Engineer: The target is a Rap1a immunity protein domain-containing protein from Rhodobacterales.

Target sequence: MAVTGLAICPQVSLAEGFTGKDFSAWPVESQDSFIQTSVTMAGVVLTQLQPEKSTCIDKWYIGEGRRAERDAYIRETIIAYSNFHPSGTLLAILVEACGSLK

Starting nanobody: QVQLQESGGGSVQAGGSLRLSCVASGSNFIIIYADWYRQAPGKQRELVAGISGRGRTNYGDFVKGRFTISRDNAKNTVYLQMDSLKPEDTAVYYCAALVMREGYGPTEYWGHGTQVTVSS

A model of the two together, with the target as the first chain:
């Protein structure tokens, strides 16, 4: 049974098994790839919907040479929120940096 | 699962104040971002204010400093202090929140709305 991985019981949906704990067990290169791809995808999607938020994310993530600092912060936060979905944690980080993305 | 419930609405004369509350209840969740929206009869729903988990705020242009959004994370409550109310502020006010629950991806929840009526 299954349940619920990542955090749950029975009724599962989504990547509900995928958590910060799962992420923390990945090789560092996989962690880096997840972070970069997820931030990039958020920026790409927002170019069509909210271009100013896409610009904010680009500036926050790679502006002024801060990419390594941002990667470390995102990684640490995902690992600290070990029972939560890493995409949700990453979204919370982007919303804190750039405001609502909807 | 999470439920949102608004309160604090009612009738007030122009120039008055009201404080709306939105209480989130459920188990093991975090509010990533919360918003207040409003909708007057015959009009489109519009953003009033929003607040992130760490307190970053934004406001609709019509607010012009009259409203303040805040949150108390210990109580899972989001507030909208509305001052200098005008008849044009009459609407149903809705709380919405993007919520992260253990083991699940982010989900948006909405309250049922609370009526605010401002008489001239």

All structures and binding changes here come from computation, not measurement.

Numbering sequentially along each chain, the first design is p.Arg54Lys/p.Thr107Asn. The binder's Arg54, in CDR2, packs against target Glu96 and shares a backbone hydrogen bond with it; Thr107, in CDR3, has no lasting contact. Does predicted binding go down?

Analyst: No, it goes up, and this becomes the reference, the best design so far. Lys54 keeps the same contacts and Asn107 adds none, so the contacts don't explain the gain.

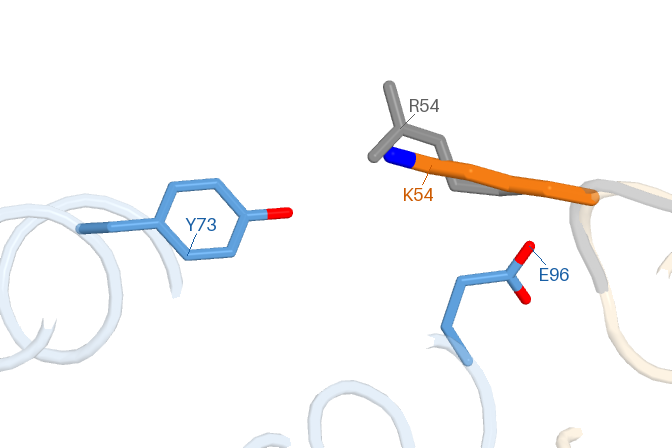
p.Arg54Lys beside target Tyr73 and Glu96, with the old side chain gray, the new one orange and target residues blue. Dashes in these pictures mark polar contacts in a single prediction; the text counts only contacts that most of the models share.

Engineer: The binder's Ser52, in CDR2, hydrogen-bonds to target Glu96. True or false: p.Ser52Asp is predicted to outperform the reference.

Analyst: False, it would underperform, and no reliable bound structure emerges. Aspartate probably fails to replace the hydroxyl's hydrogen bond and repels the target's glutamate.

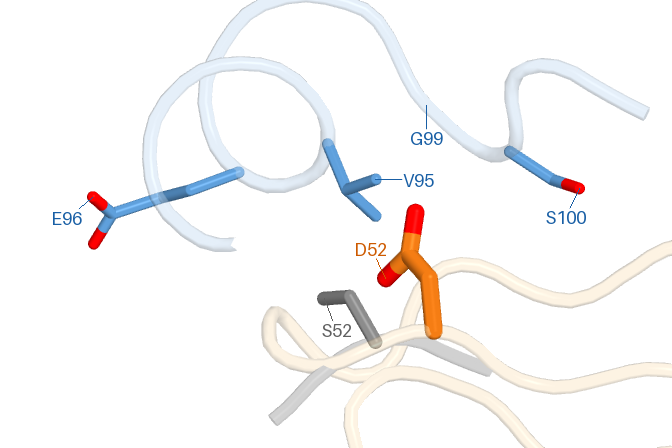
p.Ser52Asp near target Val95, Glu96, Gly99 and Ser100.

Engineer: In CDR3, Arg101 only grazes target Phe84. Does p.Arg101Leu improve the modelled fit?

Analyst: No, predicted binding is about the same. Leucine also just brushes Phe84, suggesting a peripheral position. The binder's Glu102 gains a hydrogen bond to target Asn83, without evident benefit.

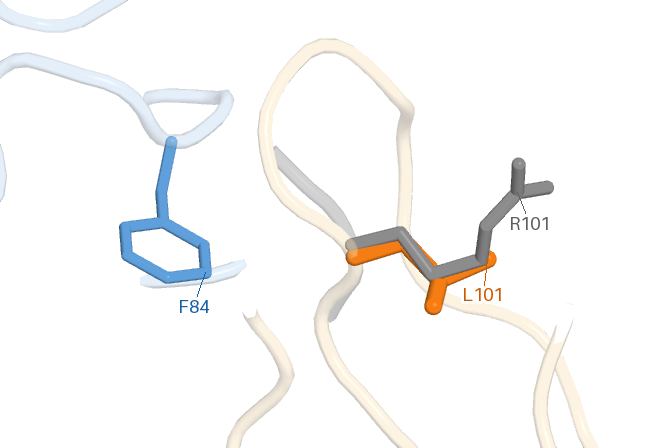
p.Arg101Leu beside target Phe84.

Engineer: Ile30, in CDR1, rests against target Tyr81 and Phe84, and Leu98, in CDR3, against target Leu91. Is p.Ile30Leu/p.Leu98Val expected to bind less well?

Analyst: No, about as well, so the reference stays. Leu30 keeps both aromatic partners. The shorter Val98 hardly reaches target Leu91 or Lys102, but the binder's Ile32 now meets Leu91, perhaps compensating.

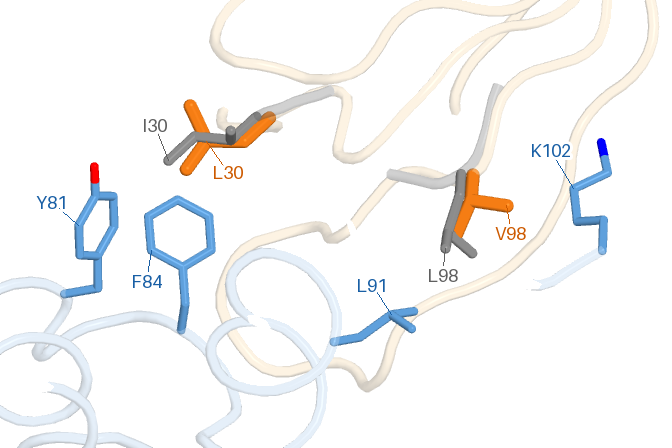
p.Ile30Leu/p.Leu98Val with target Tyr81, Phe84, Leu91 and Lys102.

Engineer: Tyr33, in CDR1, lies against target Val95 and Ser100. Does p.Tyr33Glu improve predicted recognition?

Analyst: Yes, and it becomes the reference. Glu33 hydrogen-bonds to target Ser100 and packs against both it and Lys102, while the binder's Met100 picks up target Tyr81. An acid probably suits this spot better than a ring, given the hydroxyl and positive charge nearby.

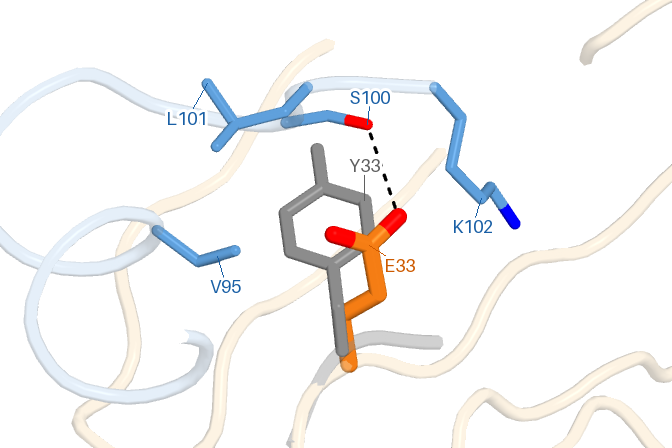
p.Tyr33Glu among target Val95, Ser100, Leu101 and Lys102.

Engineer: Gly53, in CDR2, makes a backbone hydrogen bond to target Glu96. After p.Gly53Leu, does predicted binding drop?

Analyst: No, it stays roughly level, and we keep glycine. Leu53 loses that bond and merely skims target Tyr81 and Glu96. There seems to be room for a side chain, but little for it to grip.

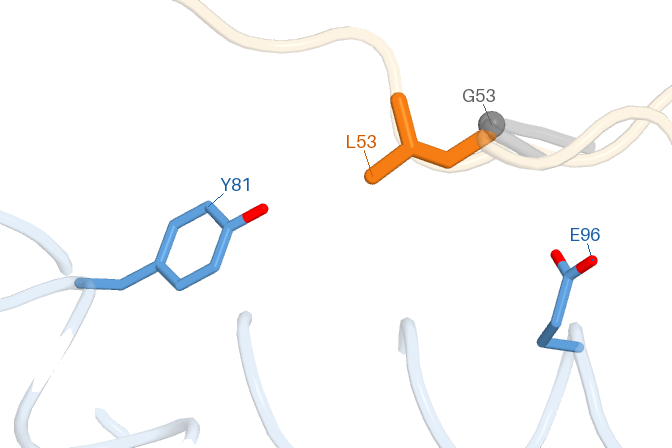
p.Gly53Leu near target Tyr81 and Glu96.

Engineer: In CDR3, Met100 nestles against target Tyr81, Phe84, Gly88 and Thr89, and Pro106 against target Gly88 and Leu91. True or false: p.Met100Leu/p.Pro106Leu would outperform the reference in the predictions.

Analyst: False, it would fall far behind. Leu100 retains only Phe84 and Gly88, and Leu106 only Leu91. The binder also loses Gly53's bond to Glu96 and Leu98's contact with Leu91, though its Glu108 now packs on target Lys102. Branched leucine may fit where flexible methionine lay only poorly, but removing proline could contribute too.

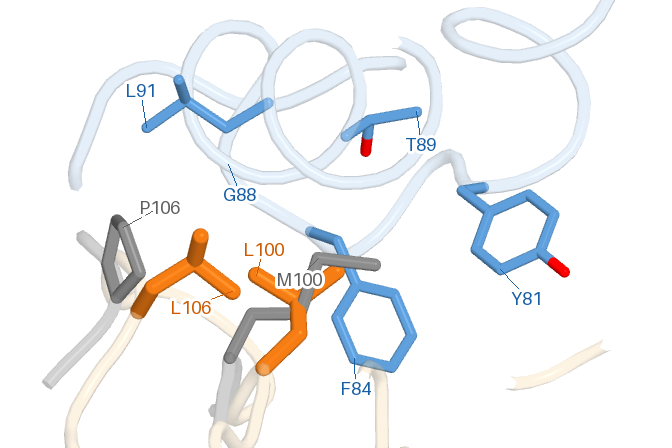
p.Met100Leu/p.Pro106Leu against target Tyr81, Phe84, Gly88, Thr89 and Leu91.

Engineer: Next is p.Phe29Tyr/p.Glu33Ala/p.Glu102His/p.Gly105Asn. The binder's Glu33 engages target Ser100 and Lys102, and its Glu102 bonds to target Asn83 and packs there and on Phe84. Phe29 and Gly105 graze target Phe84 and His85, respectively. Does the modelled fit improve?

Analyst: No, predicted binding is far worse, with no dependable docking arrangement. Losing both hydrogen-bonding glutamates is a plausible cause, but the substitutions can't be judged separately.

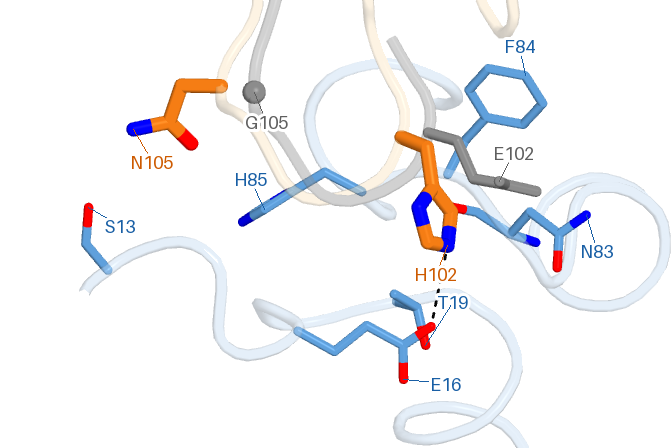
The p.Glu102His/p.Gly105Asn substitutions near target Asn83, Phe84 and His85.

Engineer: Tyr104, in CDR3, lightly touches target Ser13, Glu16 and His85. Is p.Tyr104Phe predicted to bind less well?

Analyst: No, about equally well, and the reference stands. Phenylalanine just brushes His85, so the hydroxyl apparently adds little.

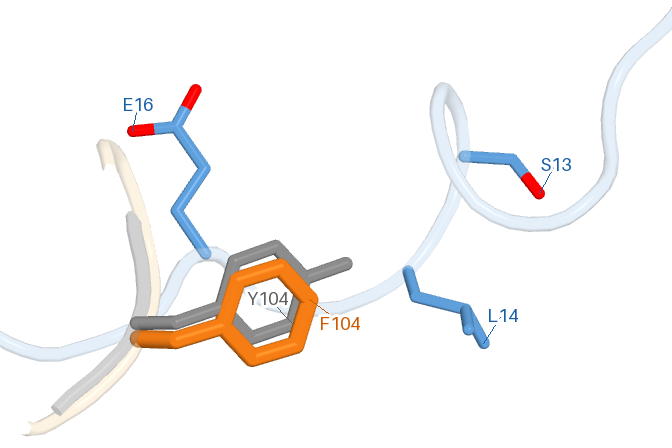
p.Tyr104Phe near target Ser13, Leu14 and Glu16.

Engineer: The binder's Glu33 sits against target Ser100 and Lys102, and its Lys54 against target Glu96. Does p.Glu33Lys/p.Lys54Leu improve predicted recognition?

Analyst: No, it worsens greatly, and the binder can't be placed with confidence. Lys33 would put a positive charge beside the target's lysine, while Leu54 removes one beside its glutamate. Either could hurt.

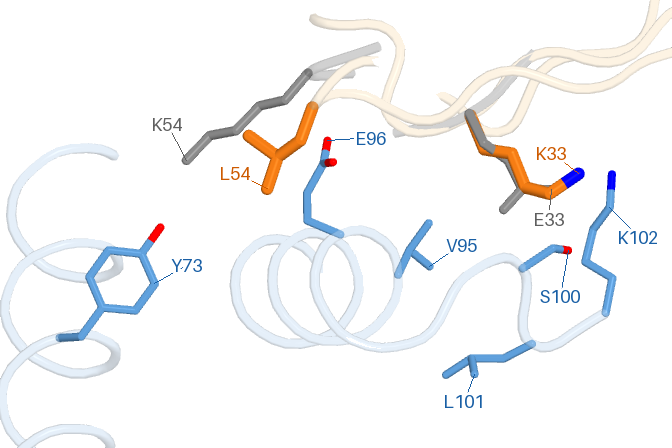
p.Glu33Lys/p.Lys54Leu laid onto the earlier design's pose, with target Tyr73, Glu96, Ser100 and Lys102.

Engineer: With p.Ser52Gln/p.Arg101Trp, we replace the serine bonded to target Glu96 and the arginine grazing target Phe84. Does predicted binding go down?

Analyst: Yes, it does. Gln52 packs on target Val95 and Gly99 but loses the hydrogen bond, and Trp101 stays peripheral. The binder's Gly53 and Lys54 lose their backbone bonds to Glu96, although Lys54 gains a salt bridge to it, and Leu98 leaves target Leu91. The longer glutamine may displace CDR2, though tryptophan's role isn't isolated.

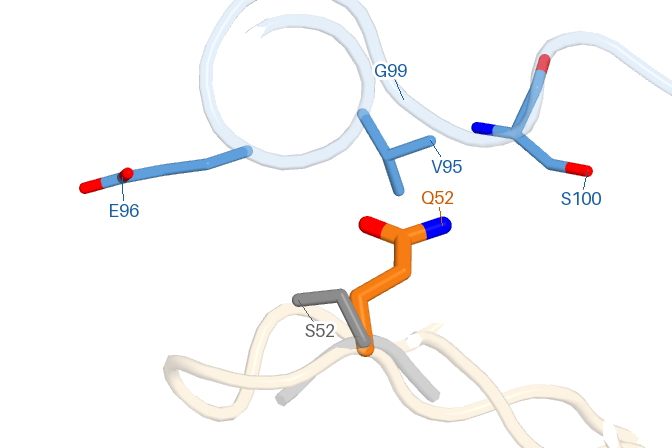
The p.Ser52Gln substitution among target Val95, Glu96, Gly99 and Ser100.

Engineer: Tyr104 skims target Ser13, Glu16 and His85, while Pro106 contacts target Gly88 and Leu91. True or false: p.Tyr104Glu/p.Pro106Val is predicted to beat the reference.

Analyst: True, and it takes over as the reference. Glu104 only grazes His85, Val106 keeps just Leu91, and the binder's Leu98 loses Leu91. These contacts don't account for the gain, but proline is evidently dispensable in this combination.

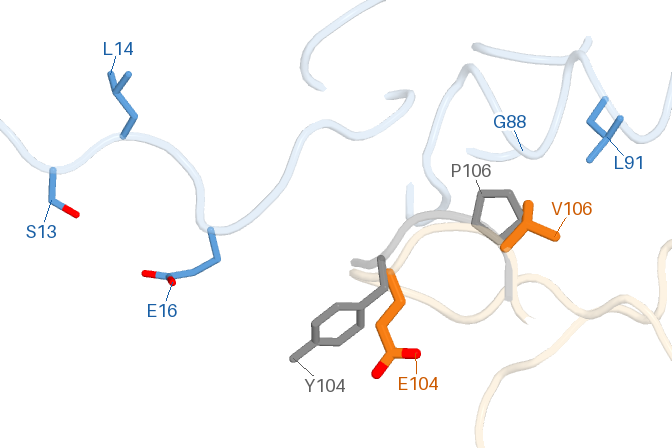
p.Tyr104Glu/p.Pro106Val with target Ser13, Glu16, Gly88 and Leu91.

Engineer: Does p.Ser52Thr, at the serine that hydrogen-bonds to target Glu96, improve the modelled fit?

Analyst: No, predicted binding is essentially unchanged, so serine stays. Threonine keeps the bond and adds packing on target Val95. Set beside aspartate and glutamine, this suggests that a small hydroxyl-bearing side chain is what suits the site.

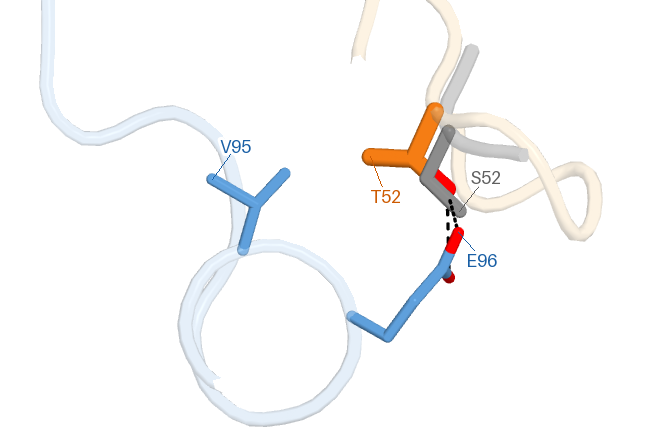
p.Ser52Thr beside target Val95 and Glu96.

Engineer: Consider p.Glu33Tyr/p.Ser52Thr/p.Lys54Leu/p.Glu104Tyr. In the reference, Glu33 bonds to target Ser100 and forms a salt bridge with Lys102. Ser52 and Lys54 hold target Glu96, Lys54 also bonds to target Tyr73, and Glu104 grazes target His85. Is it expected to bind less well?

Analyst: Yes, much less well, with no trustworthy bound structure. Threonine alone was neutral, but this undoes the favorable Glu33, and leucine can't make lysine's side-chain hydrogen bond. Both Leu54 designs fare badly, though both also lose Glu33, so the cause remains open.

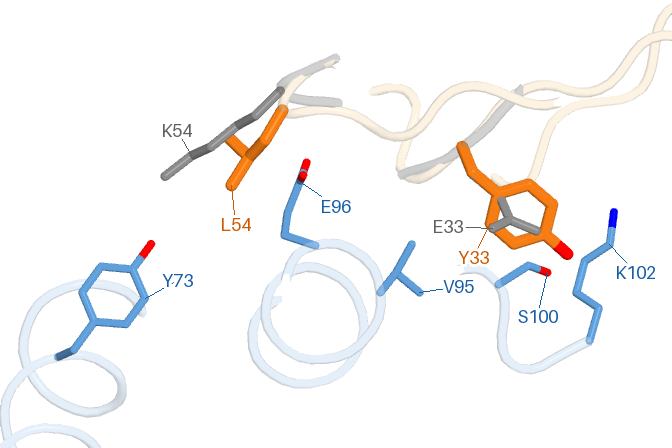
The p.Glu33Tyr/p.Lys54Leu substitutions laid onto the earlier design's pose, with target Tyr73, Val95, Glu96, Ser100 and Lys102.

Engineer: Ser52 bonds to target Glu96, and Glu108, in CDR3, forms a salt bridge with target Lys102. Does p.Ser52Thr/p.Glu108Asp improve predicted recognition?

Analyst: No, it is much the same, and the reference holds. Thr52 again keeps its bond and meets target Val95. The shorter Asp108 hardly reaches Lys102, so that bridge seems expendable, perhaps because the binder's Glu33 and Asp35 also lie near this lysine.

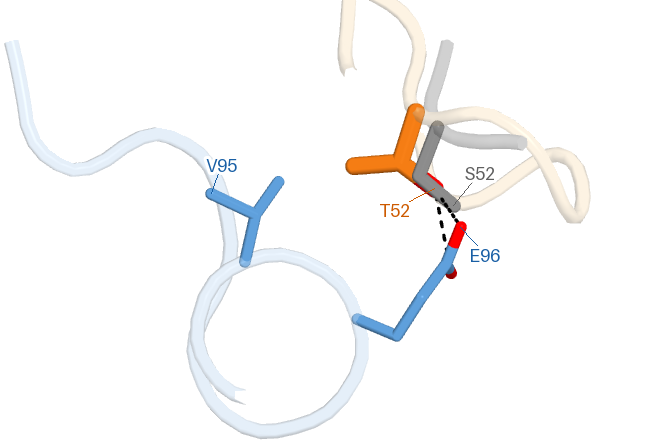
The p.Ser52Thr substitution next to target Val95 and Glu96.

Engineer: Now p.Asn28Arg/p.Gly53Asp/p.Glu102Leu/p.Glu104Leu. Asn28 and Glu104 brush target Phe84 and His85, respectively. Gly53 has its backbone bond to target Glu96, and Glu102 engages target Asn83 and Phe84. Does predicted binding fall?

Analyst: Yes, sharply, and its placement becomes uncertain. Asp53 may repel Glu96, and Leu102 cannot keep a side-chain hydrogen bond to Asn83, but no single substitution can be blamed.

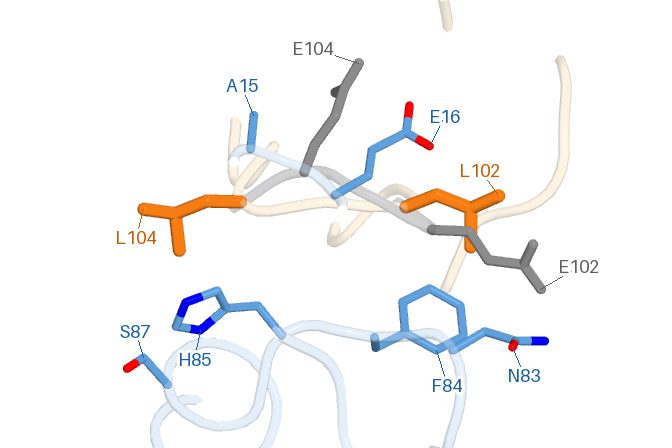
The p.Glu102Leu/p.Glu104Leu substitutions near target Glu16, Asn83, Phe84 and His85.

Engineer: Take p.Ile30Val/p.Ser52Thr/p.Val99Ile/p.Arg101Glu. Ile30 rests on target Tyr81 and Phe84, Ser52 bonds to target Glu96, Val99 has no persistent contact, and Arg101 grazes target Phe84. True or false: it is predicted to outperform the reference.

Analyst: True, and it becomes the reference. Val30 keeps both aromatic partners, Thr52 keeps its bond and adds Val95, Ile99 stays out of contact, and Glu101 remains marginal. Since threonine alone changed little, the other substitutions or their combination probably matter, in a way the contacts don't reveal.

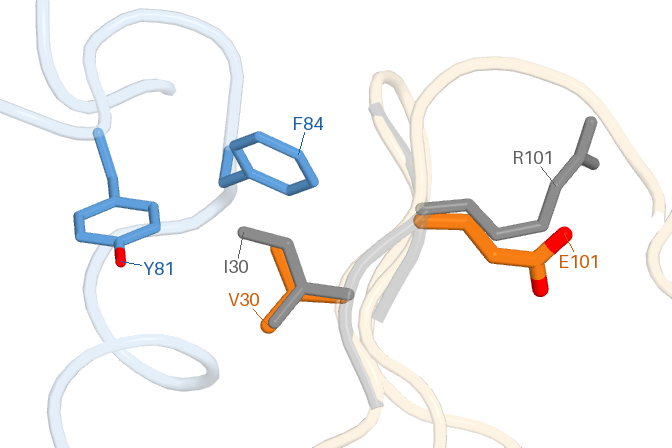
The p.Ile30Val/p.Arg101Glu substitutions beside target Tyr81 and Phe84.

Engineer: Which design is best overall?

Analyst: That last one, with a confidently modelled interface and far better predicted binding than the start. It carries p.Ile30Val/p.Tyr33Glu/p.Ser52Thr/p.Arg54Lys/p.Val99Ile/p.Arg101Glu/p.Tyr104Glu/p.Pro106Val/p.Thr107Asn.

Final sequence: QVQLQESGGGSVQAGGSLRLSCVASGSNFVIIEADWYRQAPGKQRELVAGITGKGRTNYGDFVKGRFTISRDNAKNTVYLQMDSLKPEDTAVYYCAALIMEEGEGVNEYWGHGTQVTVSS

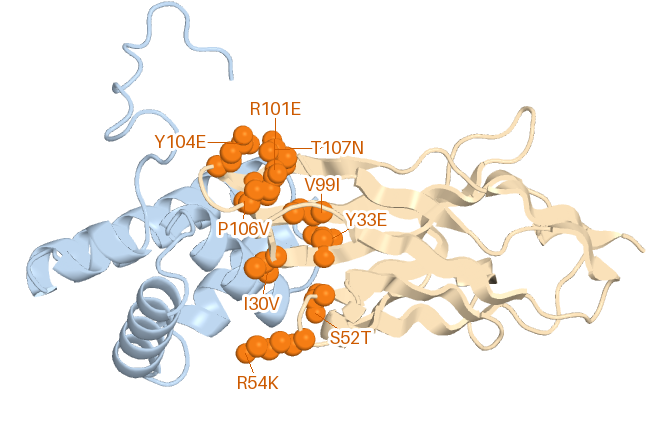
The final complex, with the target pale blue, the binder pale orange and side chains that differ from the start as orange spheres.

Engineer: So what does this target want from a binder?

Analyst: The predictions favor nonpolar contact along its helix and the adjoining aromatic loop. Binder position 30 takes an aliphatic side chain against target Tyr81 and Phe84, Ile32 covers target Ala92 and Val95, Met100 lies on target Phe84, Gly88 and Thr89, and Val106 meets target Leu91.

Around that, they favor matched polar groups. The clearest is glutamate at binder position 33, facing target Ser100 and Lys102, with the binder's Asp35 and Glu108 also pairing with that lysine. Target Glu96 suits serine or threonine at binder position 52, and the binder's Lys54 engages both it and target Tyr73. The binder's Arg56 holds target Ala97 to Gly99, and its Glu102 bonds to target Asn83. Binder positions 101 and 104 are peripheral and tolerate varied side chains.

The predictions argue against an acid at binder position 52. Less certainly, because the substitutions came in groups, they disfavor a long side chain there, an acid at 53, lysine or alanine at 33, leucine at 54 or 100, and losing the glutamate at 102.